User: The target is a pyruvate:ferredoxin oxidoreductase core domain-containing protein.

Target sequence: MIIGSFTPPEYIQEVRYQTDQAMKAAREVIKRVTKDFASAFGRNYGGLVEEYRTDDAEVVLVTLGTVTSTARDVVDEMRDEGKKVGMVKLRYFRPYPFEEIRKVAEDVSAIGFYDRSISYGSGGPSYIEGRHALYGLEIPVMNFLAGLGGRDVRVPDIKLMFEKLLEAARVGKAKKDIVWIGTRGVEP

Starting nanobody: EVQLVESGGGLVQPGGSLRLSCAASGRTEGAVRLGWYRQAPGKGRELVAGILTGDGGAGYADSVKGRFTISRDNAKNTLYLQMNSLRPEDTAVYYCAFLIRERVGDRSRLYYYWGQGTLVTVSS

Modelled complex:
């Protein structure tokens, strides 16, 4: 979204402000359309996020993209093992669902963010946005980096992410905040 | 209101054992994690062991793993720490802590509740 490649420097701030306001408005449009669709068709697809088994979860993994279906399978498997795990699918990265993520995090003992890309030294973009959304909460917040370069992310990889979250939840801190999964020569 | 009372501390020789107890009273229904912390002289308070109330999973600091065991008795609302193979570096004041989720309007918050502490001294 590049607007005003010919905008004089003295108006750049106003253009950026208008873009930010439009993004905030998009949040409300998405919520309203989802509600209207649910009323019309009796089915709610859940606005900015989709929650799966989060209401009694001790830990939650935030996912996006194609990993979500594999993550649902892992949640079901680990629940069958008695582990209270849940997940959140991001439907939109922009607008970022700050309030929705924070609401989930307030009810869990640890939360993780899966990312397929990285801001070197700072973790992935979902983690960075998530840390902002969760400012002031005193639970472990972790980042799991996997599948960079189109590499597959499989059931054992996601199960390891949940196991790391459970370990962190039990003691109230993570050994590492940013964890690489499936990287050759790297201990997760 | 939640009150936590620790007991079972004392003086013990290296290699010995102690069992700490933490009796909880009050509204503990929202507890999500129960834990033992310790504070050695001149040092900060550190986590020793924690247990999640949902799945009952326990976690330990590396320094005590294999020697200490956390457990709970739900009927008595009591948290235990079995400490075996004690070392001089385990000397500290040990604190019980409950992390409790409380609803405030349509949100929730996590609050720590602490006991008064019990002294464990390991010396020959």
């Amino acid at each position: 979204m590049i607007i005003g490649s010919f905008t004089p420097p003295e108006y750049i701030q106003e253009v950026r402000y208008q873009t930010d306001q439009a993004m905030k408005a998009a949040r409300e449009v998405i919520k309203r359309v989802t509600k209207d669709f649910a009323s019309a068709f009796g089915r709610n697809y859940g606005g900015l996020v989709e929650e799966y088994r989060t209401d009694d979860a001790e830990v939650v993994l935030v996912t996006l993209g194609t990993v979500t279906s594999t993550a649902r399978d892992v949640v079901d498997e680990m629940r069958d093992e008695g582990k209270k795990v849940g997940m959140v699918k991001l439907r939109y990265f922009r607008p970022y669902p700050f309030e929705e993520i924070r609401k989930v995090a307030e009810d869990v003992s640890a939360i993780g963010f899966y990312d397929r890309s990285i801001s070197y030294g700072s973790g992935g973009p979902s983690y960075i946005e998530g840390r902002h959304a969760l400012y002031g909460l005193e639970i472990p917040v972790m980042n799991f980096l996997a599948g960079l370069g189109g590499r597959d992310v499989r059931v054992p990889d996601i199960k390891l992410m949940f196991e790391k979250l459970l370990e962190a939840a039990r003691v109230g801190k993570a050994k590492k905040d940013i964890v690489w999964i499936g990287t050759r020569g790297v201990e997760p | 209101e939640v009150q936590l009372v620790e007991s079972g501390g004392g003086l013990v020789q290296p290699g010995g054992s102690l069992r700490l107890s933490c009796a909880a009273s009050g509204r503990t229904e929202g507890a999500v994690r129960l834990g033992w912390y310790r504070q050695a002289p001149g040092k900060g308070r550190e986590l020793v062991a924690g247990i999640l109330t949902g799945d009952g999973g326990a976690g330990y600091a590396d320094s005590v793993k294999g020697r200490f065991t956390i457990s709970r008795d739900n009927a008595k609302n009591t948290l235990y720490l079995q400490m075996n193979s004690l070392r001089p570096e385990d000397t500290a004041v040990y604190y019980c802590a409950f992390l409790i989720r409380e609803r405030v309007g349509d949100r929730s918050r996590l609050y720590y509740y602490w006991g008064q502490g019990t002294l464990v001294t390991v010396s020959s």

Expert: The structures and binding effects described here, however plausible, are computed rather than measured.

User: Numbering sequentially along each chain, the first step changes the binder's CDR2: G to L at position 50 and G to F at position 54. What happens?

Expert: The variant is a far poorer predicted binder. In the parent sequence, G50 grazes target R170 and the G54 backbone hydrogen-bonds to target E58. The variant has no reliable pose, so crowding by the larger side chains is only an inference.

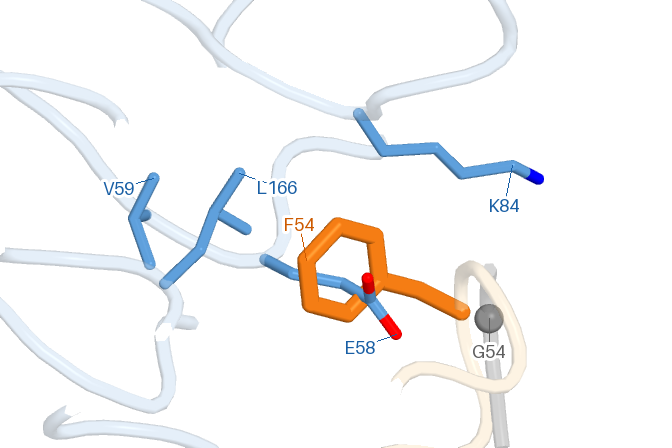
G to F at position 54, overlaid on the parent pose near target E58 and K84, with the old residue gray, the new orange and the target blue. Here and below, any dashes link polar atoms that lie close in one sampled model; a bond that most other predictions lack is treated as absent in the text.

User: What about L to Y at position 52 and G to E at position 57?

Expert: This ranks far lower. Binder L52 rests against target E58, A169 and R170, with G57 brushing R170. A bigger, polar ring may fit badly there, but no dependable complex emerges to show it.

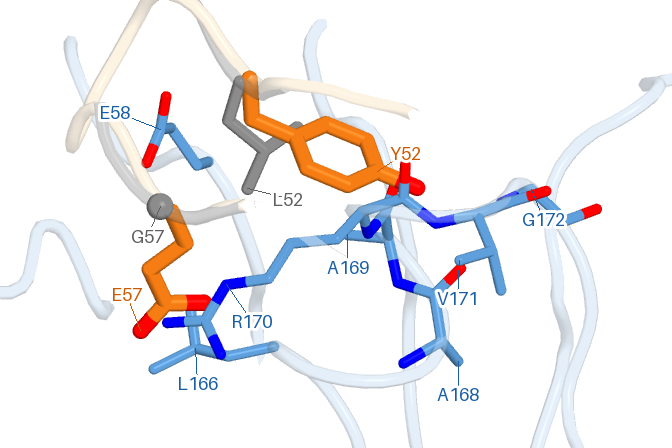
L to Y at position 52 and G to E at position 57, overlaid on the parent pose near target E58, A169 and R170.

User: And A to S at position 58 with R to K at position 101?

Expert: Predicted binding is about unchanged, and the parent sequence stays. Either residue at 58 only skims target R170. In CDR3, K101 still touches target D107 but loses arginine's hydrogen bond and salt bridge, suggesting these are dispensable here.

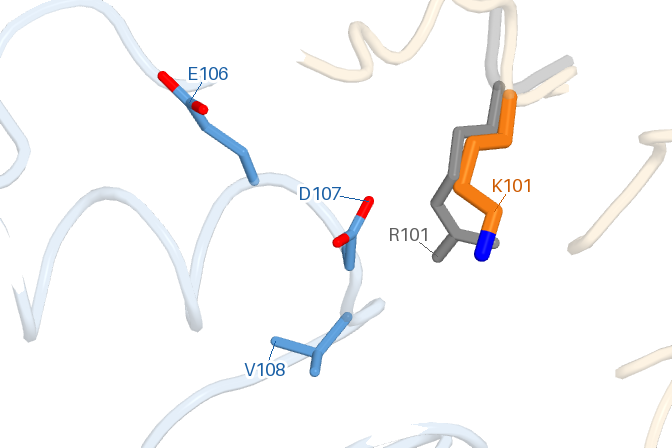
R to K at position 101, beside target E106, D107 and V108.

User: Next come G to W at position 59, S to G at position 108 and Y to D at position 112.

Expert: Together they are expected to reduce affinity sharply. Binder G59 lies by target R170 and V171, S108 hydrogen-bonds to target E106 and D107, and Y112 has no stable contact. Added bulk or the lost hydroxyl could matter, but the new pose is uncertain.

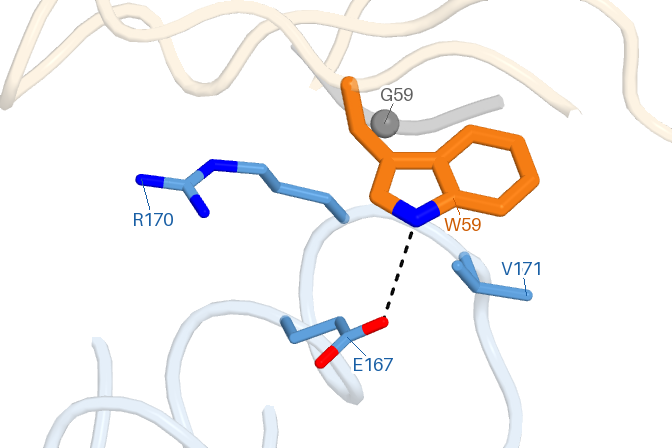
G to W at position 59, near target E167, R170 and V171.

User: How about G to R at position 59 and D to S at position 106?

Expert: The pair underperforms badly in silico, with no trustworthy pose. Binder D106 has no lasting contact, so suspicion falls on position 59, where arginine would bring bulk and like charge toward target R170.

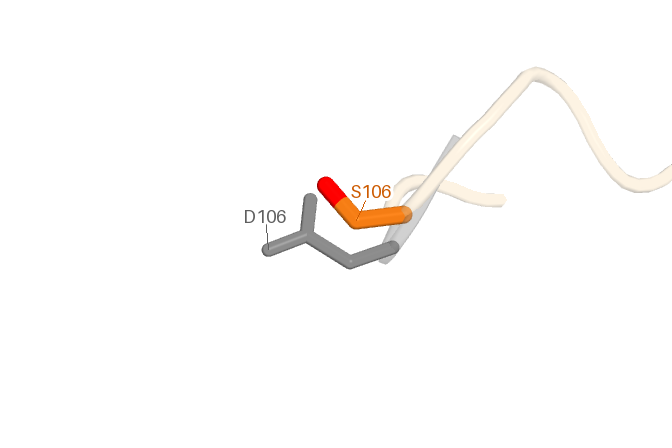
D to S at position 106, overlaid on the parent pose, with no target residue close enough to draw.

User: What do L to F at position 52 and G to N at position 57 do?

Expert: They are predicted to bind far worse, and the binder cannot be placed with confidence. Phenylalanine lacks tyrosine's hydroxyl, so ring shape may be the trouble near target A169 and R170, although both variants also alter position 57.

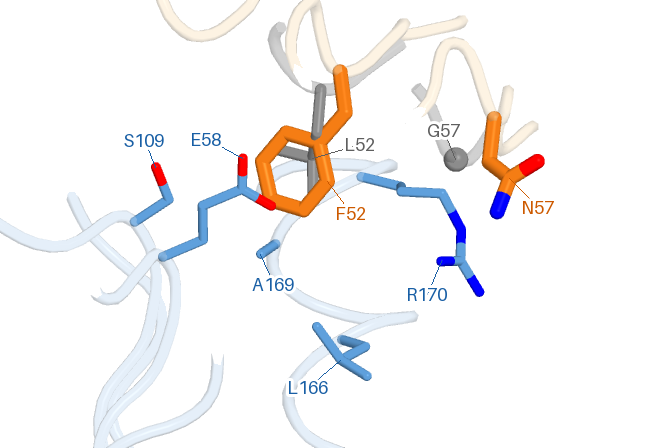
L to F at position 52 and G to N at position 57, near target E58, A169 and R170.

User: And V to I at position 32 with G to K at position 54?

Expert: This ranks higher and becomes the parent sequence. In CDR1, I32 grazes target S109 as valine does. Binder K54 keeps the backbone bond to target E58, packs against it, and hydrogen-bonds to the target backbone at A57 and D107. Lysine's amine suits carbonyl oxygens, which may explain the gain. Meanwhile, binder R101 trades its bonds to target D107 for contacts with E106 and V108.

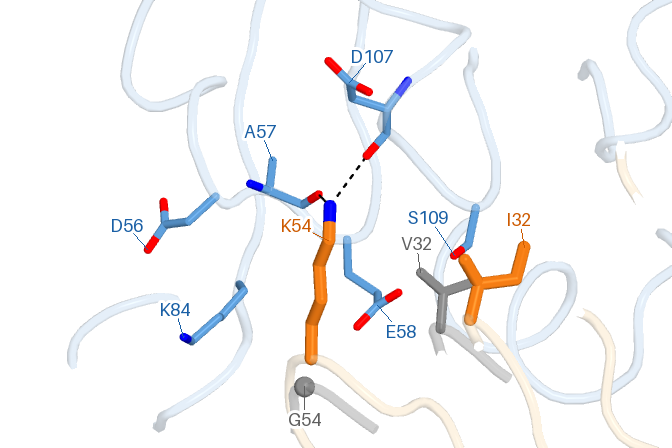
G to K at position 54 and V to I at position 32, with target A57, E58, D107 and S109.

User: What follows from K to G at position 54 and G to A at position 57?

Expert: The result is a poorer predicted binder. Binder A57 now leans on target R170, but the lysine's bonds vanish, perhaps outweighing that. The pose shifts, and binder D55 moves its backbone bond from target E58 to G82.

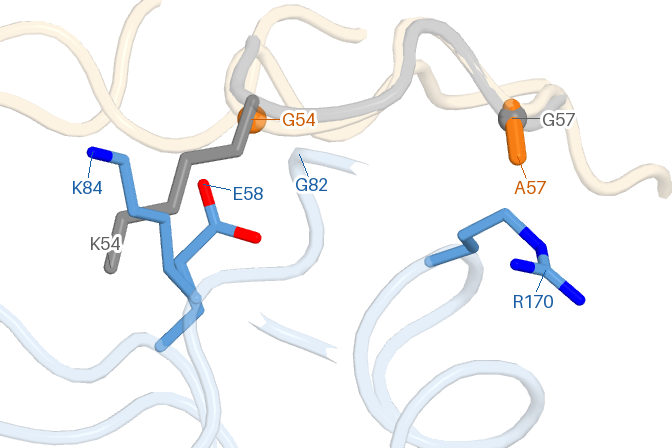
K to G at position 54 and G to A at position 57, with the old binder overlaid on the new pose near target E58 and R170.

User: Suppose G to A at position 57 comes with R to P at position 103?

Expert: That ranks far lower, without a credible pose. Binder R103 forms a salt bridge with target E106 in this parent sequence. Proline removes the charge and restricts the loop, either of which might hurt.

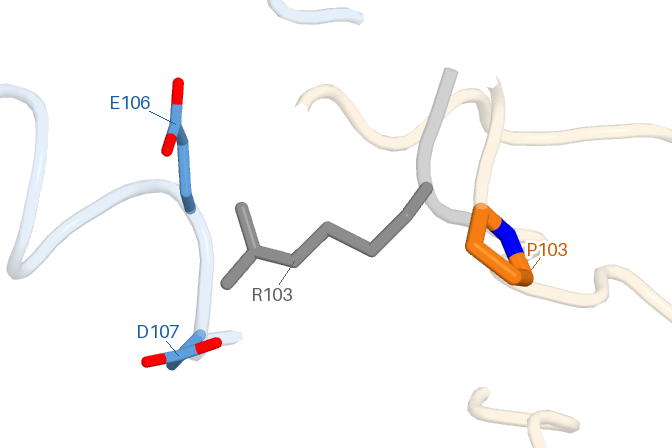
R to P at position 103, overlaid on the parent pose beside target E106 and D107.

User: What about K to G at position 54, G to A at position 57 and Y to N at position 112?

Expert: This outperforms the parent sequence in silico, and all three substitutions carry forward. The pose shifts: binder G54 retains a backbone bond to target E58, binder A57 meets target R170, and binder D55 bonds to target G82 and forms a salt bridge with R170. Only N112 separates this from the eighth step, so it makes the difference in this background. Neither residue at 112 steadily touches the target, so the effect is presumably indirect.

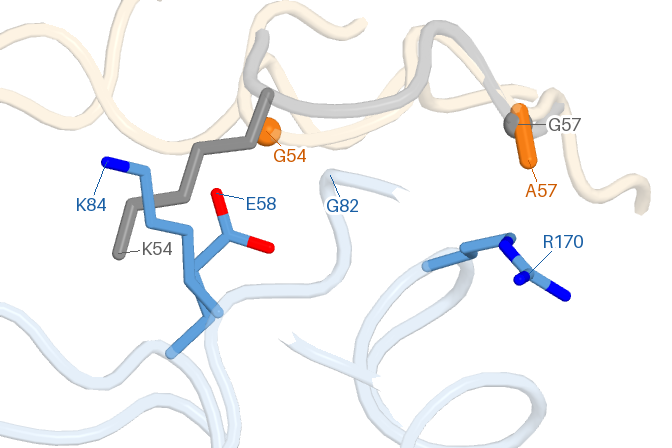
K to G at position 54 and G to A at position 57, with the old binder overlaid on the new pose near target E58, G82 and R170.

User: Next are S to T at position 108 and L to I at position 110.

Expert: Expected affinity falls steeply, and no convincing pose remains. Binder S108 only skims target D107, while L110 nestles against D107 and V108. Both replacements branch next to the backbone, which may distort this stretch of CDR3.

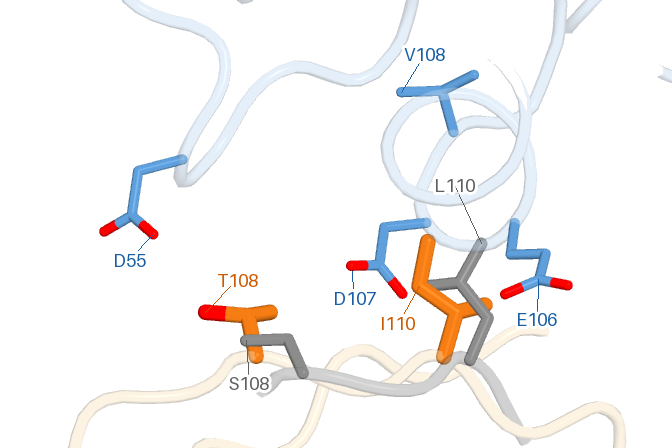
L to I at position 110 and S to T at position 108, near target D55, D107 and V108.

User: And I to S at position 32 with R to P at position 103?

Expert: This is a far better predicted binder and the new parent sequence. Binder S32 touches target E58 more lightly than I32. Unlike in the ninth step, R103 has no salt bridge to lose, and P103 makes no steady contact either. Elsewhere, binder T53 gains a backbone bond to target E58, binder S108 bonds to target D55, and binder R109 packs against target D107. The loops may settle better, though neither substitution can be credited alone.

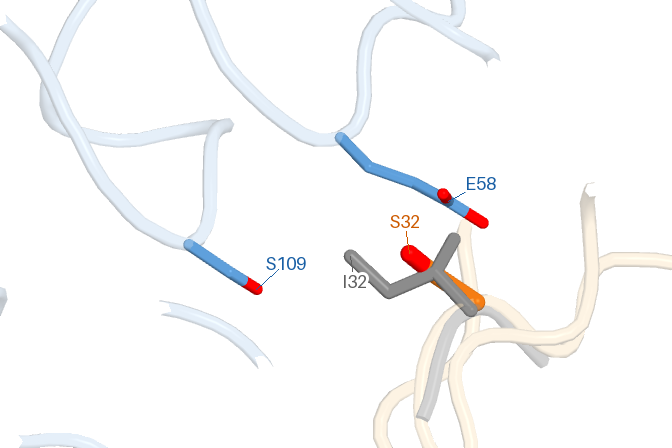
I to S at position 32, beside target E58 and S109.

User: How do L to Y at position 52 and L to D at position 110 fare?

Expert: They rank far lower, leaving the pose unresolved. Binder L52 now contacts target E58, L166, A169 and R170, where tyrosine may not fit. Aspartate at 110 would replace leucine's packing with a negative charge beside target D107.

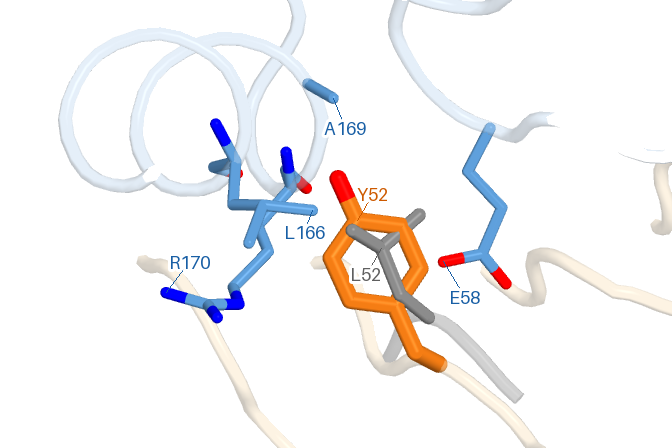
L to Y at position 52, overlaid on the parent pose among target E58, L166, A169 and R170.

User: What of A to I at position 57, G to P at position 59 and L to V at position 110?

Expert: Binding is predicted to be far worse. With no reliable structure, the reasons are tentative: isoleucine may crowd target R170, proline may strain the binder's backbone, and valine may not reach target D107 and V108.

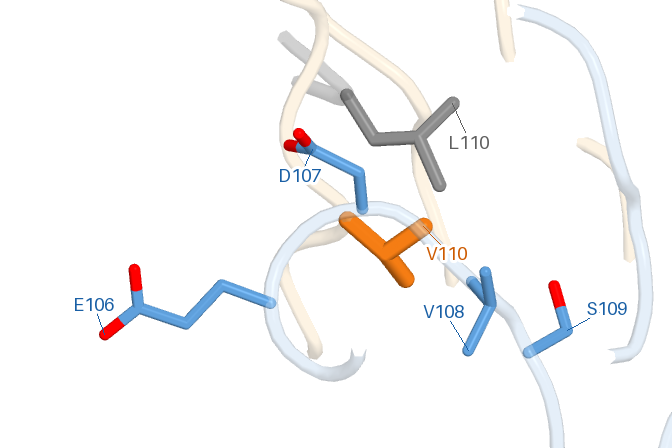
L to V at position 110, near target D107 and V108.

User: And L to G at position 99 with R to K at position 107?

Expert: The variant underperforms heavily in silico. Binder K107 looks favorable, exchanging a like-charge approach to target K103 for a salt bridge with target D107. However, G99 loses a light touch on target S109, and binder R33, L52 and T53 lose interactions with target A169, L166 and E58, respectively. These losses may outweigh the new contacts.

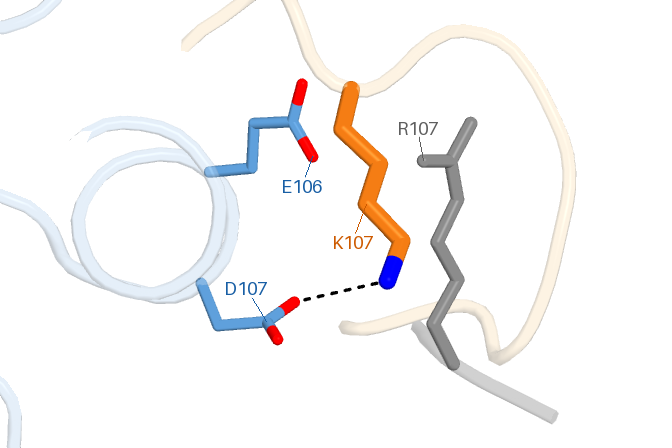
R to K at position 107, with the old binder overlaid on the new pose beside target E106 and D107.

User: What about S to V at position 32 and S to A at position 108?

Expert: These are expected to reduce affinity greatly. Position 32 still grazes target E58, but alanine lacks the hydroxyl that bonds to the backbone of target D55. Binder T53 also loses its bond to target E58. A new salt bridge from binder R107 to target D107 apparently cannot compensate.

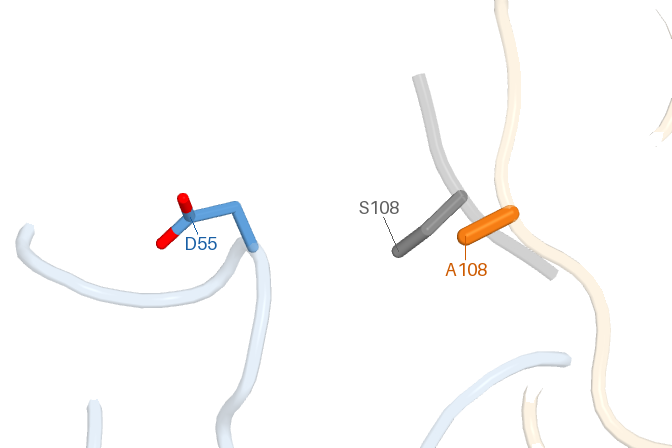
S to A at position 108, beside target D55.

User: Which design ranks highest overall, and what does this target want?

Expert: The design from the twelfth step, which is predicted to bind far better than the start. It carries V to S at position 32, G to A at position 57, R to P at position 103 and Y to N at position 112.

Its sequence: EVQLVESGGGLVQPGGSLRLSCAASGRTEGASRLGWYRQAPGKGRELVAGILTGDGAAGYADSVKGRFTISRDNAKNTLYLQMNSLRPEDTAVYYCAFLIREPVGDRSRLYNYWGQGTLVTVSS

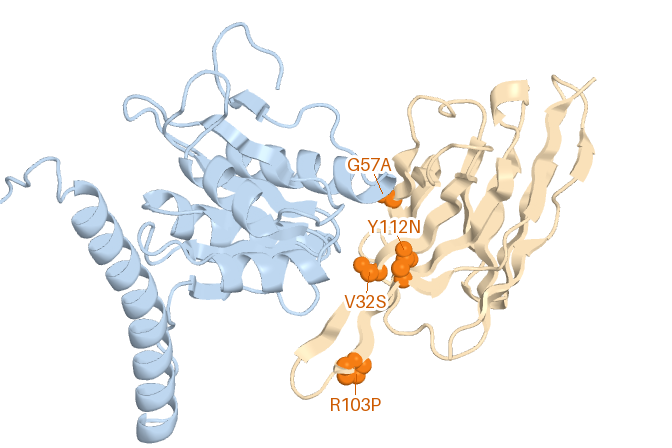
The final complex, with the target pale blue, the binder pale orange and side chains that differ from the start as orange spheres.

The predictions favor a compact CDR2, with leucine at 52 against target L166, A169 and R170, and alanine at 57 and aspartate at 55 engaging R170. The binder backbone at 53 and 54 bonds to target E58, while binder R33 and L47 meet the target helix at A169 to V171.

In CDR3, they favor serine at 108 bonding to target D55, arginine at 109 pairing with target E106 and D107, and leucine at 110 against target D107 and V108. Binder R101 adds bonds to the target backbone. Binder S32 and P103, as a pair, and N112 seem to help indirectly.

The predictions disfavor variants with aromatics at 52 or replacements for G59, S108 or L110, though all of these came alongside other substitutions. They also suggest that an extra salt bridge is a poor trade for lost backbone hydrogen bonds.